Student: The target is a response regulatory domain-containing protein from Bdellovibrio sp. CG11_big_fil_rev_8_21_14_0_20_39_38.

Target sequence: MRLLLIDDNSEILSALKDYCLSMNLASFITTANSGREALGFCSSQDFDGIICDFEMPELDGITVFILMKEMLLKMPPFIIFSGNVEIAKHMAQEKNLDIHALINKPHFEQLTDALKDIKSQKGMKD

Starting minibinder: MTRKEMLREELKKAKSVEEWVERILKAPSSPGAGYKLLGSKDQTKEERKEAMREVAEVLEERQ

Backbone model:
């Protein structure tokens, strides 16, 4: 499973990458420090899932979702993993966004469950 | 006018990156066009990836 991790904090990116690899939740991980960098990666690579912070400079996680949803032919499951998830939940409801999961940091167990759900859905298509 | 030039023109009109994003998602592919600048049904996967790259490049030029 190929994942894109998006967070403006490099320490959080490193921790997420290590967690996902150690838990065997991904075979390949790309990290992005901004929404702009993430858009660049999506222009050249396909991902099976995206984990994105909400509070980022320039492009917040909801804005990143909206751009990717409109621009990608097939939107991969998109997870918000943030220290302030309540604002993102409200915005997702207001805009009727089909975000896979919205999870508070540091609830890694909830993140694991969401990633396993994505992995199960992809196995069912085979 | 190219798509990248149109993205730049919309950026000049916008007061923030958030406003720019809103504008480009609604913008037509040309004056009077029946389909959008970004995310049109008829675009292939490759055409959509190229458009996404152009959005990222325009955003980088701002910085």
């Amino acid at each position: 499973m190929r994942l894109l991790l998006i967070d403006d904090n490099s320490e959080i990116l490193s921790a997420l990458k290590d967690y996902c690899l150690s838990m065997n939740l991904a075979s390949f991980i790309t990290t992005a420090n901004s929404g702009r960098e993430a858009l660049g990666f999506c222009s050249s690579q396909d991902f099976d899932g995206i984990i994105c912070d909400f509070e980022m400079p320039e492009l917040d996680g909801i804005t990143v979702f909206i751009l990717m949803k409109e621009m990608l032919l097939k939107m991969p499951p998109f997870i918000i993993f943030s220290g302030n998830v309540e604002i993102a939940k409200h915005m997702a409801q207001e805009k009727n966004l089909d975000i896979h999961a919205l999870i508070n940091k540091p609830h890694f167990e909830q993140l694991t469950d969401a990633l396993k759900d994505i992995k199960s859905q992809k196995g069912m298509k085979d | 006018m190219t798509r990248k030039e149109m993205l730049r023109e919309e950026l000049k009109k916008a007061k923030s990156v958030e406003e720019w994003v809103e504008r480009i998602l609604k913008a037509p592919s040309s004056p009077g066009a029946g389909y959008k600048l970004l995310g049109s049904k008829d675009q292939t996967k490759e055409e959509r990836k190229e458009a996404m790259r152009e959005v990222a490049e325009v955003l980088e030029e701002r910085q």

Tutor: All the structures and binding effects here are computed predictions, not laboratory measurements.

Student: The binder substitutions L38->V + K49->R would impair predicted recognition of the target. True?

Tutor: Not true; it improves greatly, and this variant becomes the baseline. In the binder's loop, V38 rests against target M71 as L38 did. On helix 3, R49 keeps lysine's contact with target S43 and salt bridge to D46, and also reaches S44 and Q45. Arginine's longer, broader side chain may explain the gain, though V38 could contribute.

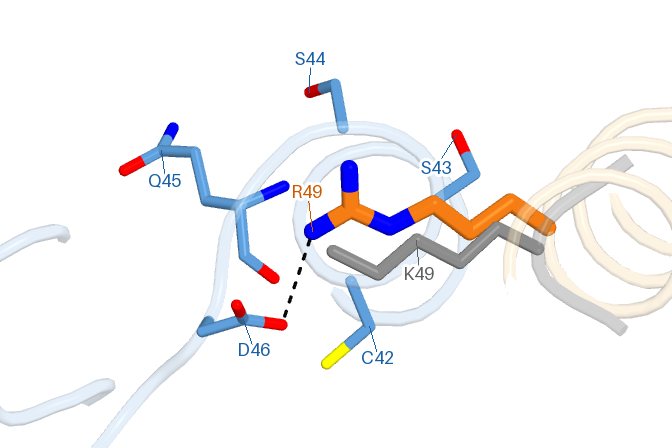
K49->R beside target S43, S44, Q45 and D46, with the old side chain gray, the new one orange and the target's residues blue. Only one of the repeated predictions is pictured each time, with dashes for its possible hydrogen bonds; the text counts only contacts that most of the models share.

Student: Say whether R49->I + E60->D hurts or helps predicted binding.

Tutor: It hurts badly, leaving no reliable bound arrangement. Both helix 3 residues form salt bridges in the baseline, R49 to target D46 and E60 to target R36. Isoleucine has no charge, and the shorter aspartate may not reach.

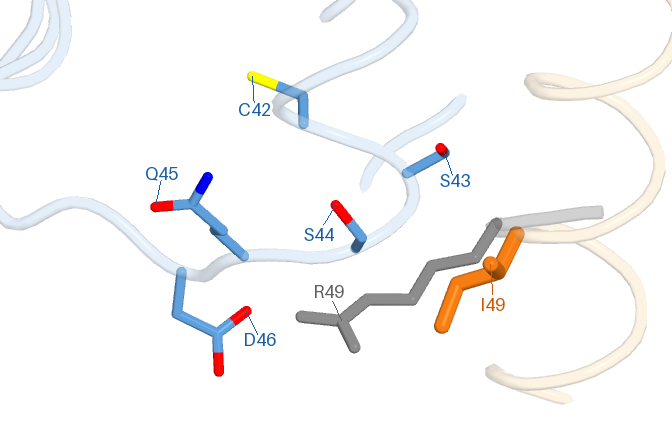
R49->I near target S43, S44, Q45 and D46.

Student: I claim V38->I + R49->K and the baseline are predicted to bind about equally. True or false?

Tutor: False; the variant does far worse, and its placement is uncertain. Lysine probably gives up arginine's reach to target S44 and Q45, while isoleucine adds bulk beside target M71. Either could matter.

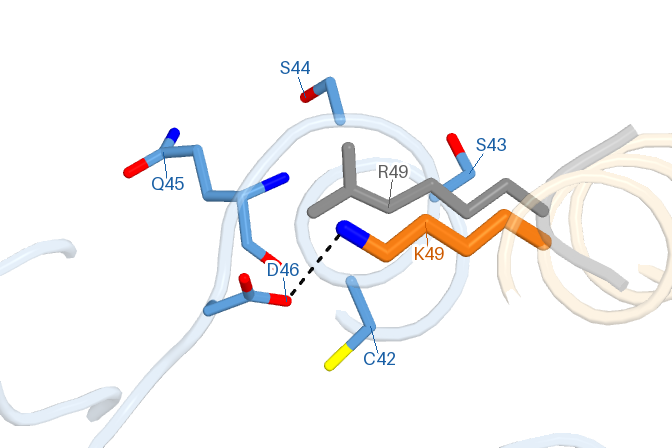
R49->K near target S43, S44, Q45 and D46.

Student: How would R53->A + E60->K change the modelled interaction?

Tutor: It would weaken it sharply, with no trustworthy complex emerging. On helix 3, alanine cannot make R53's hydrogen bond to the backbone of target S43. Lysine puts a positive charge opposite target R36, plausibly turning attraction into repulsion.

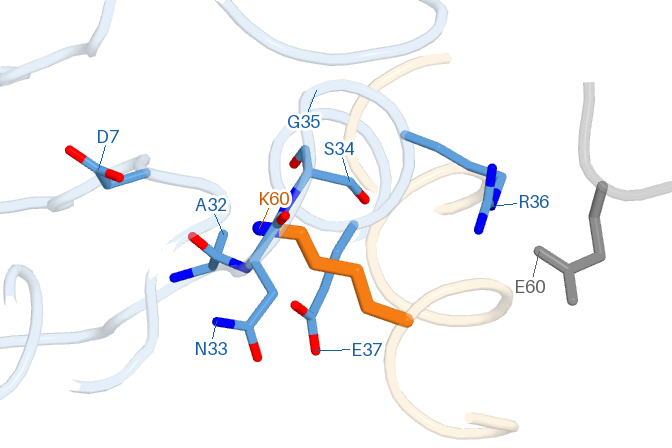
E60->K near target R36, with the variant laid onto the earlier pose.

Student: Is V17->Y + R48->Y neutral for predicted binding?

Tutor: No, it's very detrimental, and the binder finds no convincing position. V17, on helix 2, touches target L59, where a large ring may not fit. R48, on helix 3, hydrogen-bonds to the backbone of target E70 and M71 at a helix end. Exposed carbonyls there suit arginine's several donors, which tyrosine cannot match.

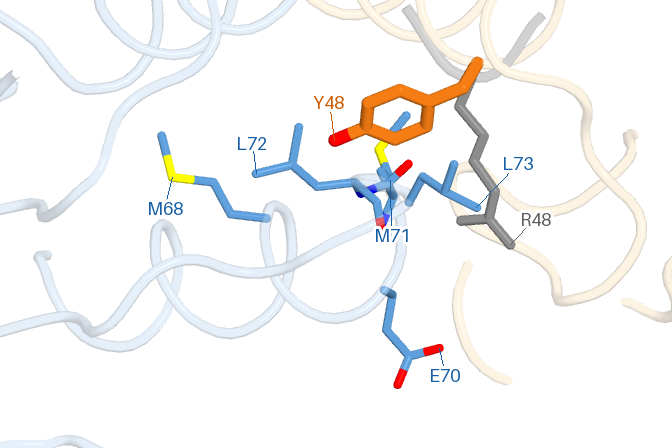
R48->Y near target E70, M71 and L73, overlaid on the earlier pose.

Student: V21->K + I24->S + A51->M + L59->F would impair predicted recognition. True?

Tutor: True, severely, with no dependable docking. On helix 2, V21 lies against target T63 and L67, and I24 grazes L67. On helix 3, A51 grazes target M71, while binder L59 meets target R36 and L59. Adding charge, polarity and bulk to this largely hydrophobic face could each be costly.

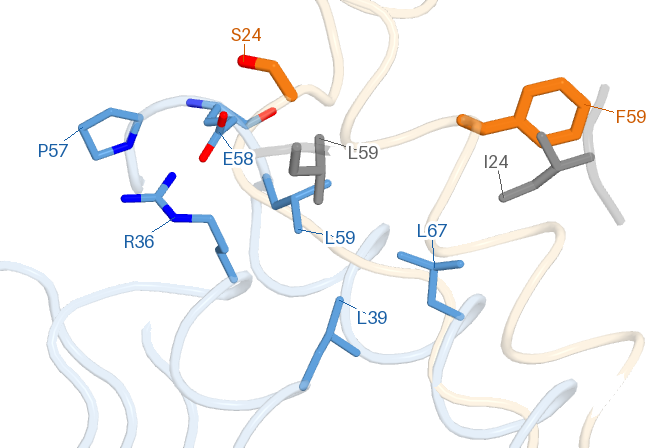
Binder L59->F + I24->S near target R36, L59 and L67, superimposed on the earlier pose.

Student: Does E18->D + K45->A hurt or help predicted binding?

Tutor: It hurts. On helix 2, D18 gains a hydrogen bond to target T63 but, like glutamate, holds a negative charge near target D60. On helix 3, A45 still touches target L73 but loses the salt bridge to D46, and binder R49 slips off target S44 and Q45. Those losses seem to outweigh the new bond.

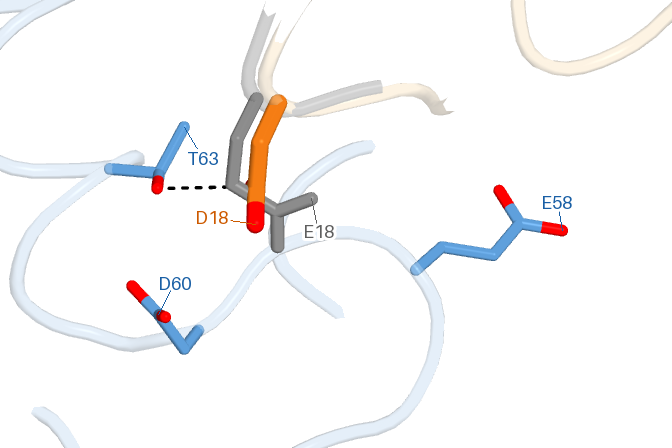
E18->D beside target D60 and T63.

Student: True or false: I24->N + M52->W and the baseline should bind about equally.

Tutor: False; the variant is predicted to bind far worse, with no clear binding mode. M52, on helix 3, nestles among target L39, C42, S43, M68, M71 and L72. Rigid tryptophan may not fit where flexible methionine does, and asparagine adds polarity beside target L67.

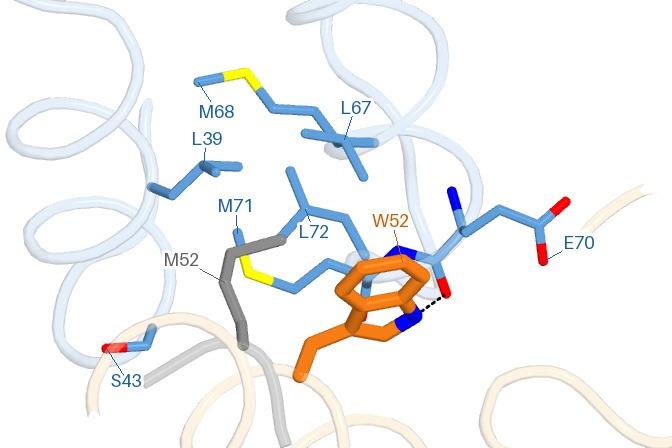
M52->W among target L39, S43, M68, M71 and L72.

Student: What would K12->R + V17->A + E18->N + W20->F do to the computed interaction?

Tutor: It would strengthen it, so this becomes the baseline. Neutral N18 removes the like-charge pairing with target D60 and hydrogen-bonds to D60, its backbone and T63. A17 touches target E58 as well as L59. Binder L25 gains target L67, while M52 loses target M68. R12 on helix 1 and F20 on helix 2 make no steady target contact. N18 is the likeliest cause, but it isn't isolated.

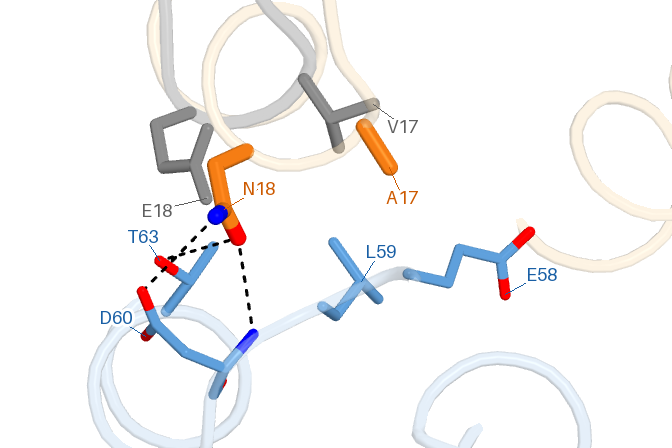
E18->N + V17->A beside target E58, L59, D60 and T63.

Student: Is R48->Y + A56->L a neutral change in the predictions?

Tutor: No, it's strongly detrimental, and the complex is poorly defined. Tyrosine again displaces the arginine that bonds to the backbone of target E70 and M71. A56, on helix 3, just brushes target R36, L39 and G40, so leucine may crowd that helix.

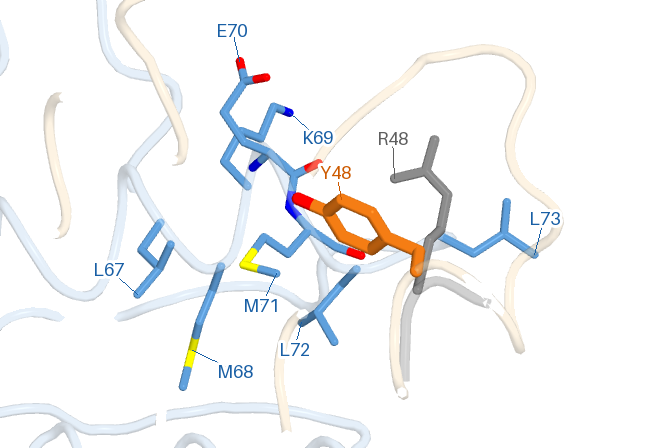
R48->Y near target E70, M71 and L73, with the variant placed on the earlier pose.

Student: K45->E + R48->I + L59->A + E60->V would impair modelled recognition. True?

Tutor: True, drastically; no credible arrangement remains. E45 would put an acid opposite target D46, and I48 cannot donate side-chain hydrogen bonds. A59 and V60 would reduce the packing and remove the salt bridge at target R36. Any of these could contribute.

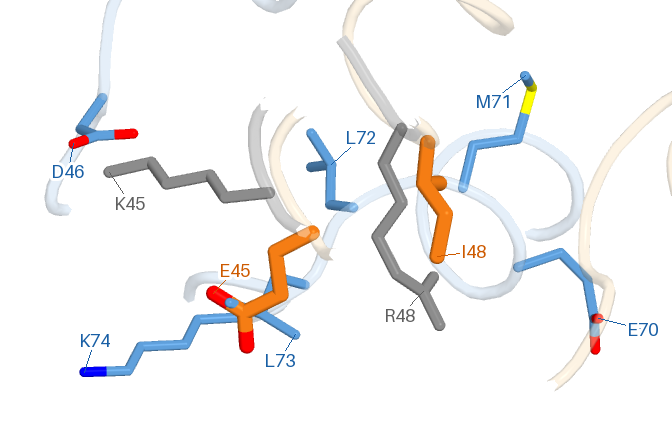
R48->I + K45->E near target D46, E70, M71 and L73, overlaid on the earlier pose.

Student: Say whether A56->M + E60->S helps or hurts expected binding.

Tutor: It hurts a great deal. M56 presses against target R36 and G40, but S60 loses the salt bridge and only skims R36, and binder L59 loses R36 too. The added packing apparently doesn't make up for this, and may itself be crowding.

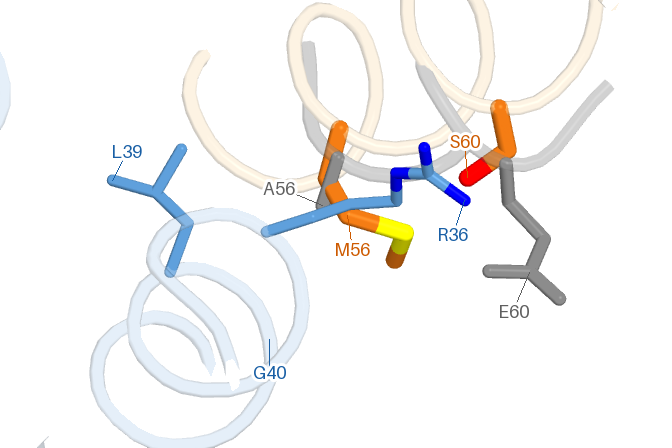
A56->M + E60->S beside target R36, L39 and G40.

Student: My claim is that binder T44->S + R62->G binds about as well as the baseline. True or false?

Tutor: False; it is predicted to bind better and becomes the baseline. Neither position 44, in the loop, nor 62, late in helix 3, steadily touches the target before or after. Binder V55 gains contact with target L39, but the contacts don't show why.

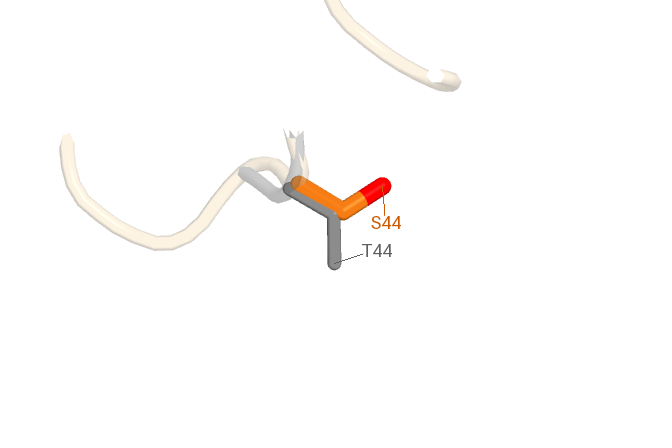
Binder T44->S, with no target residue close enough to draw.

Student: How would K36->L + R48->S + A56->R + L59->F alter predicted binding?

Tutor: It would weaken it greatly, leaving the placement unresolved. Loop residue K36 has no steady target contact in this baseline. Serine is probably too short for R48's bonds to the backbone of target E70, M71 and L72. R56 brings bulk and charge toward target L39, and F59 puts a rigid ring beside target R36.

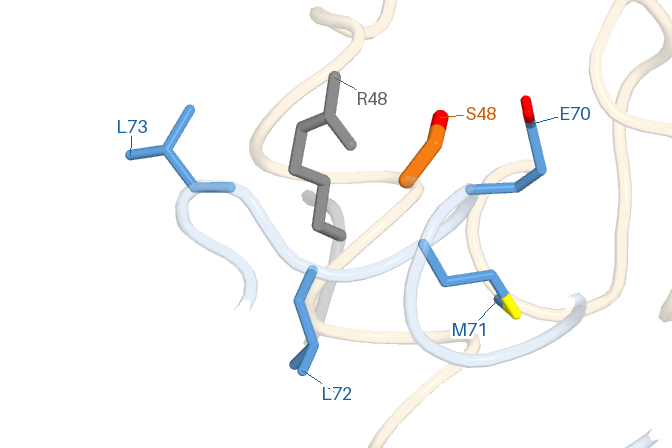
R48->S near target E70, M71, L72 and L73, superimposed on the earlier pose.

Student: Is binder S44->T + E54->D neutral as far as predicted binding goes?

Tutor: Yes, about neutral, and the baseline stays. Neither the loop position nor 54, on helix 3, holds a target contact. Restoring threonine at little apparent cost hints that R62->G drove the earlier gain, though E54->D clouds the comparison.

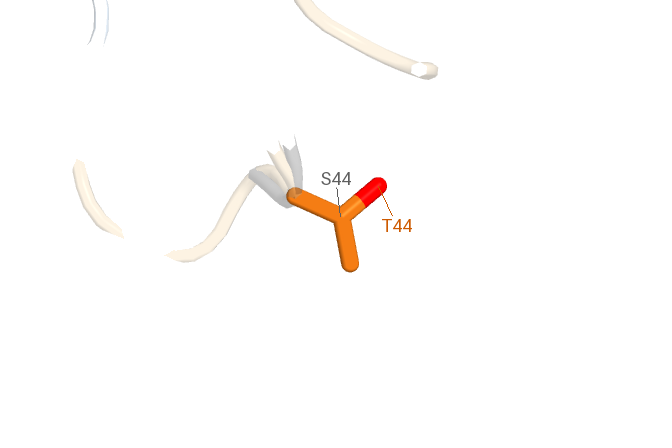
Binder S44->T, with no target residue near enough to show.

Student: A17->N + R49->K + V55->R + L59->V would impair computed recognition. True?

Tutor: True, heavily, and no bound position is reliable. V55, on helix 3, sits against hydrophobic target L39 and M71, probably a poor home for arginine. K49 risks losing target S44 and Q45, N17 adds polarity beside target L59, and V59 may fall short of target R36.

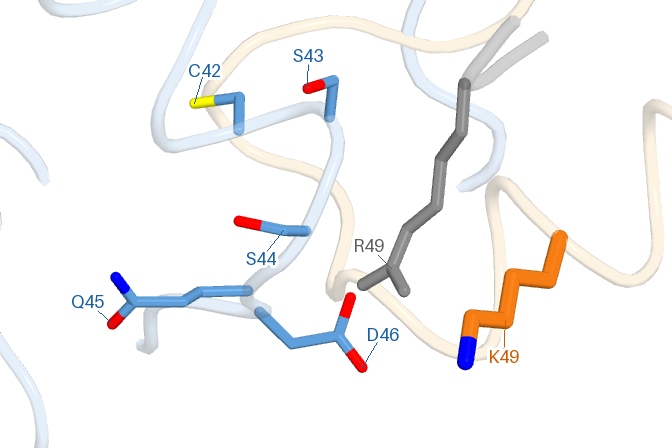
R49->K near target S43, S44, Q45 and D46.

Student: Does E19->D + P28->A hurt or help in the predictions?

Tutor: It hurts. Neither position 19, on helix 2, nor 28, in the loop, steadily touches the target, yet binder V55 loses target L39. An indirect change in the binder's shape is possible, but the contacts leave the cause open.

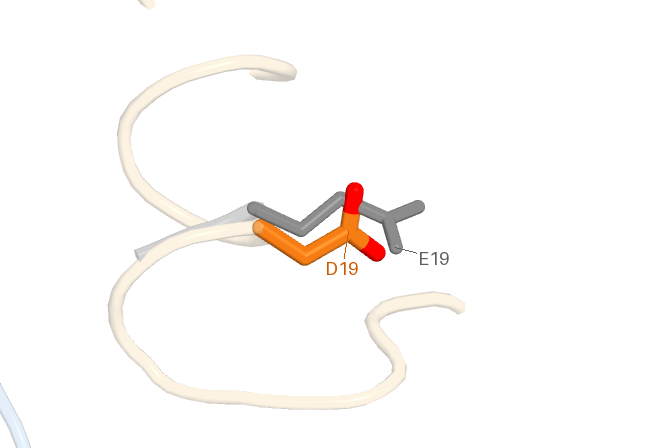
E19->D, with no target residue close enough to draw.

Student: Which design comes out best overall?

Tutor: The one carrying K12->R + V17->A + E18->N + W20->F + L38->V + T44->S + K49->R + R62->G. It is predicted to bind far better than the start, with a confidently modelled interface.

Final sequence: MTRKEMLREELRKAKSANEFVERILKAPSSPGAGYKLVGSKDQSKEERREAMREVAEVLEEGQ

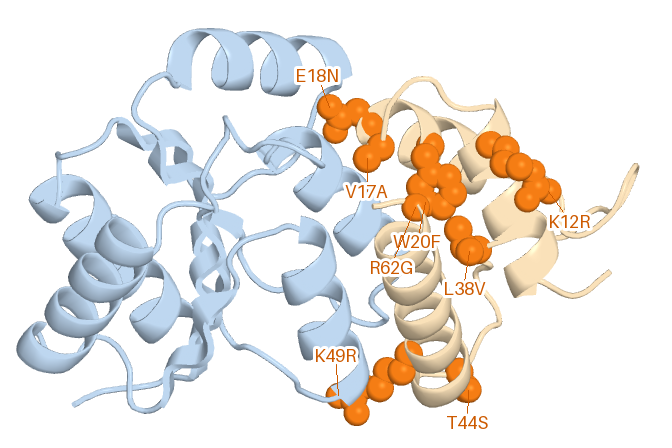
The final complex, with the target pale blue, the binder pale orange and side chains that differ from the start as orange spheres.

Student: What does this target want from a binder?

Tutor: The predictions favor a hydrophobic center with polar edges, although every substitution comes bundled with others. At the center, flexible binder M52 sits among target L39, C42, M71 and L72. Aliphatic V21, L25, V38 and V55 cover target L67, M71 and L39, with small alanines at binder positions 17 and 56.

At one edge, they favor positive binder side chains: K45 and R49 for target D46, R48 for the backbone of target E70 to L72, and R53 for that of target S43. At the other, they favor neutral, hydrogen-bonding N18 for target D60 and T63, and Q63 for target E58. Binder L59 and E60 lie against target R36, although the final model shows packing there without the earlier salt bridge.

The predictions argue against like charges facing target D46, D60 or R36, against replacing binder R48, R49 or E60, against bulk at binder 52 or 56, and against charged or polar groups in the hydrophobic center.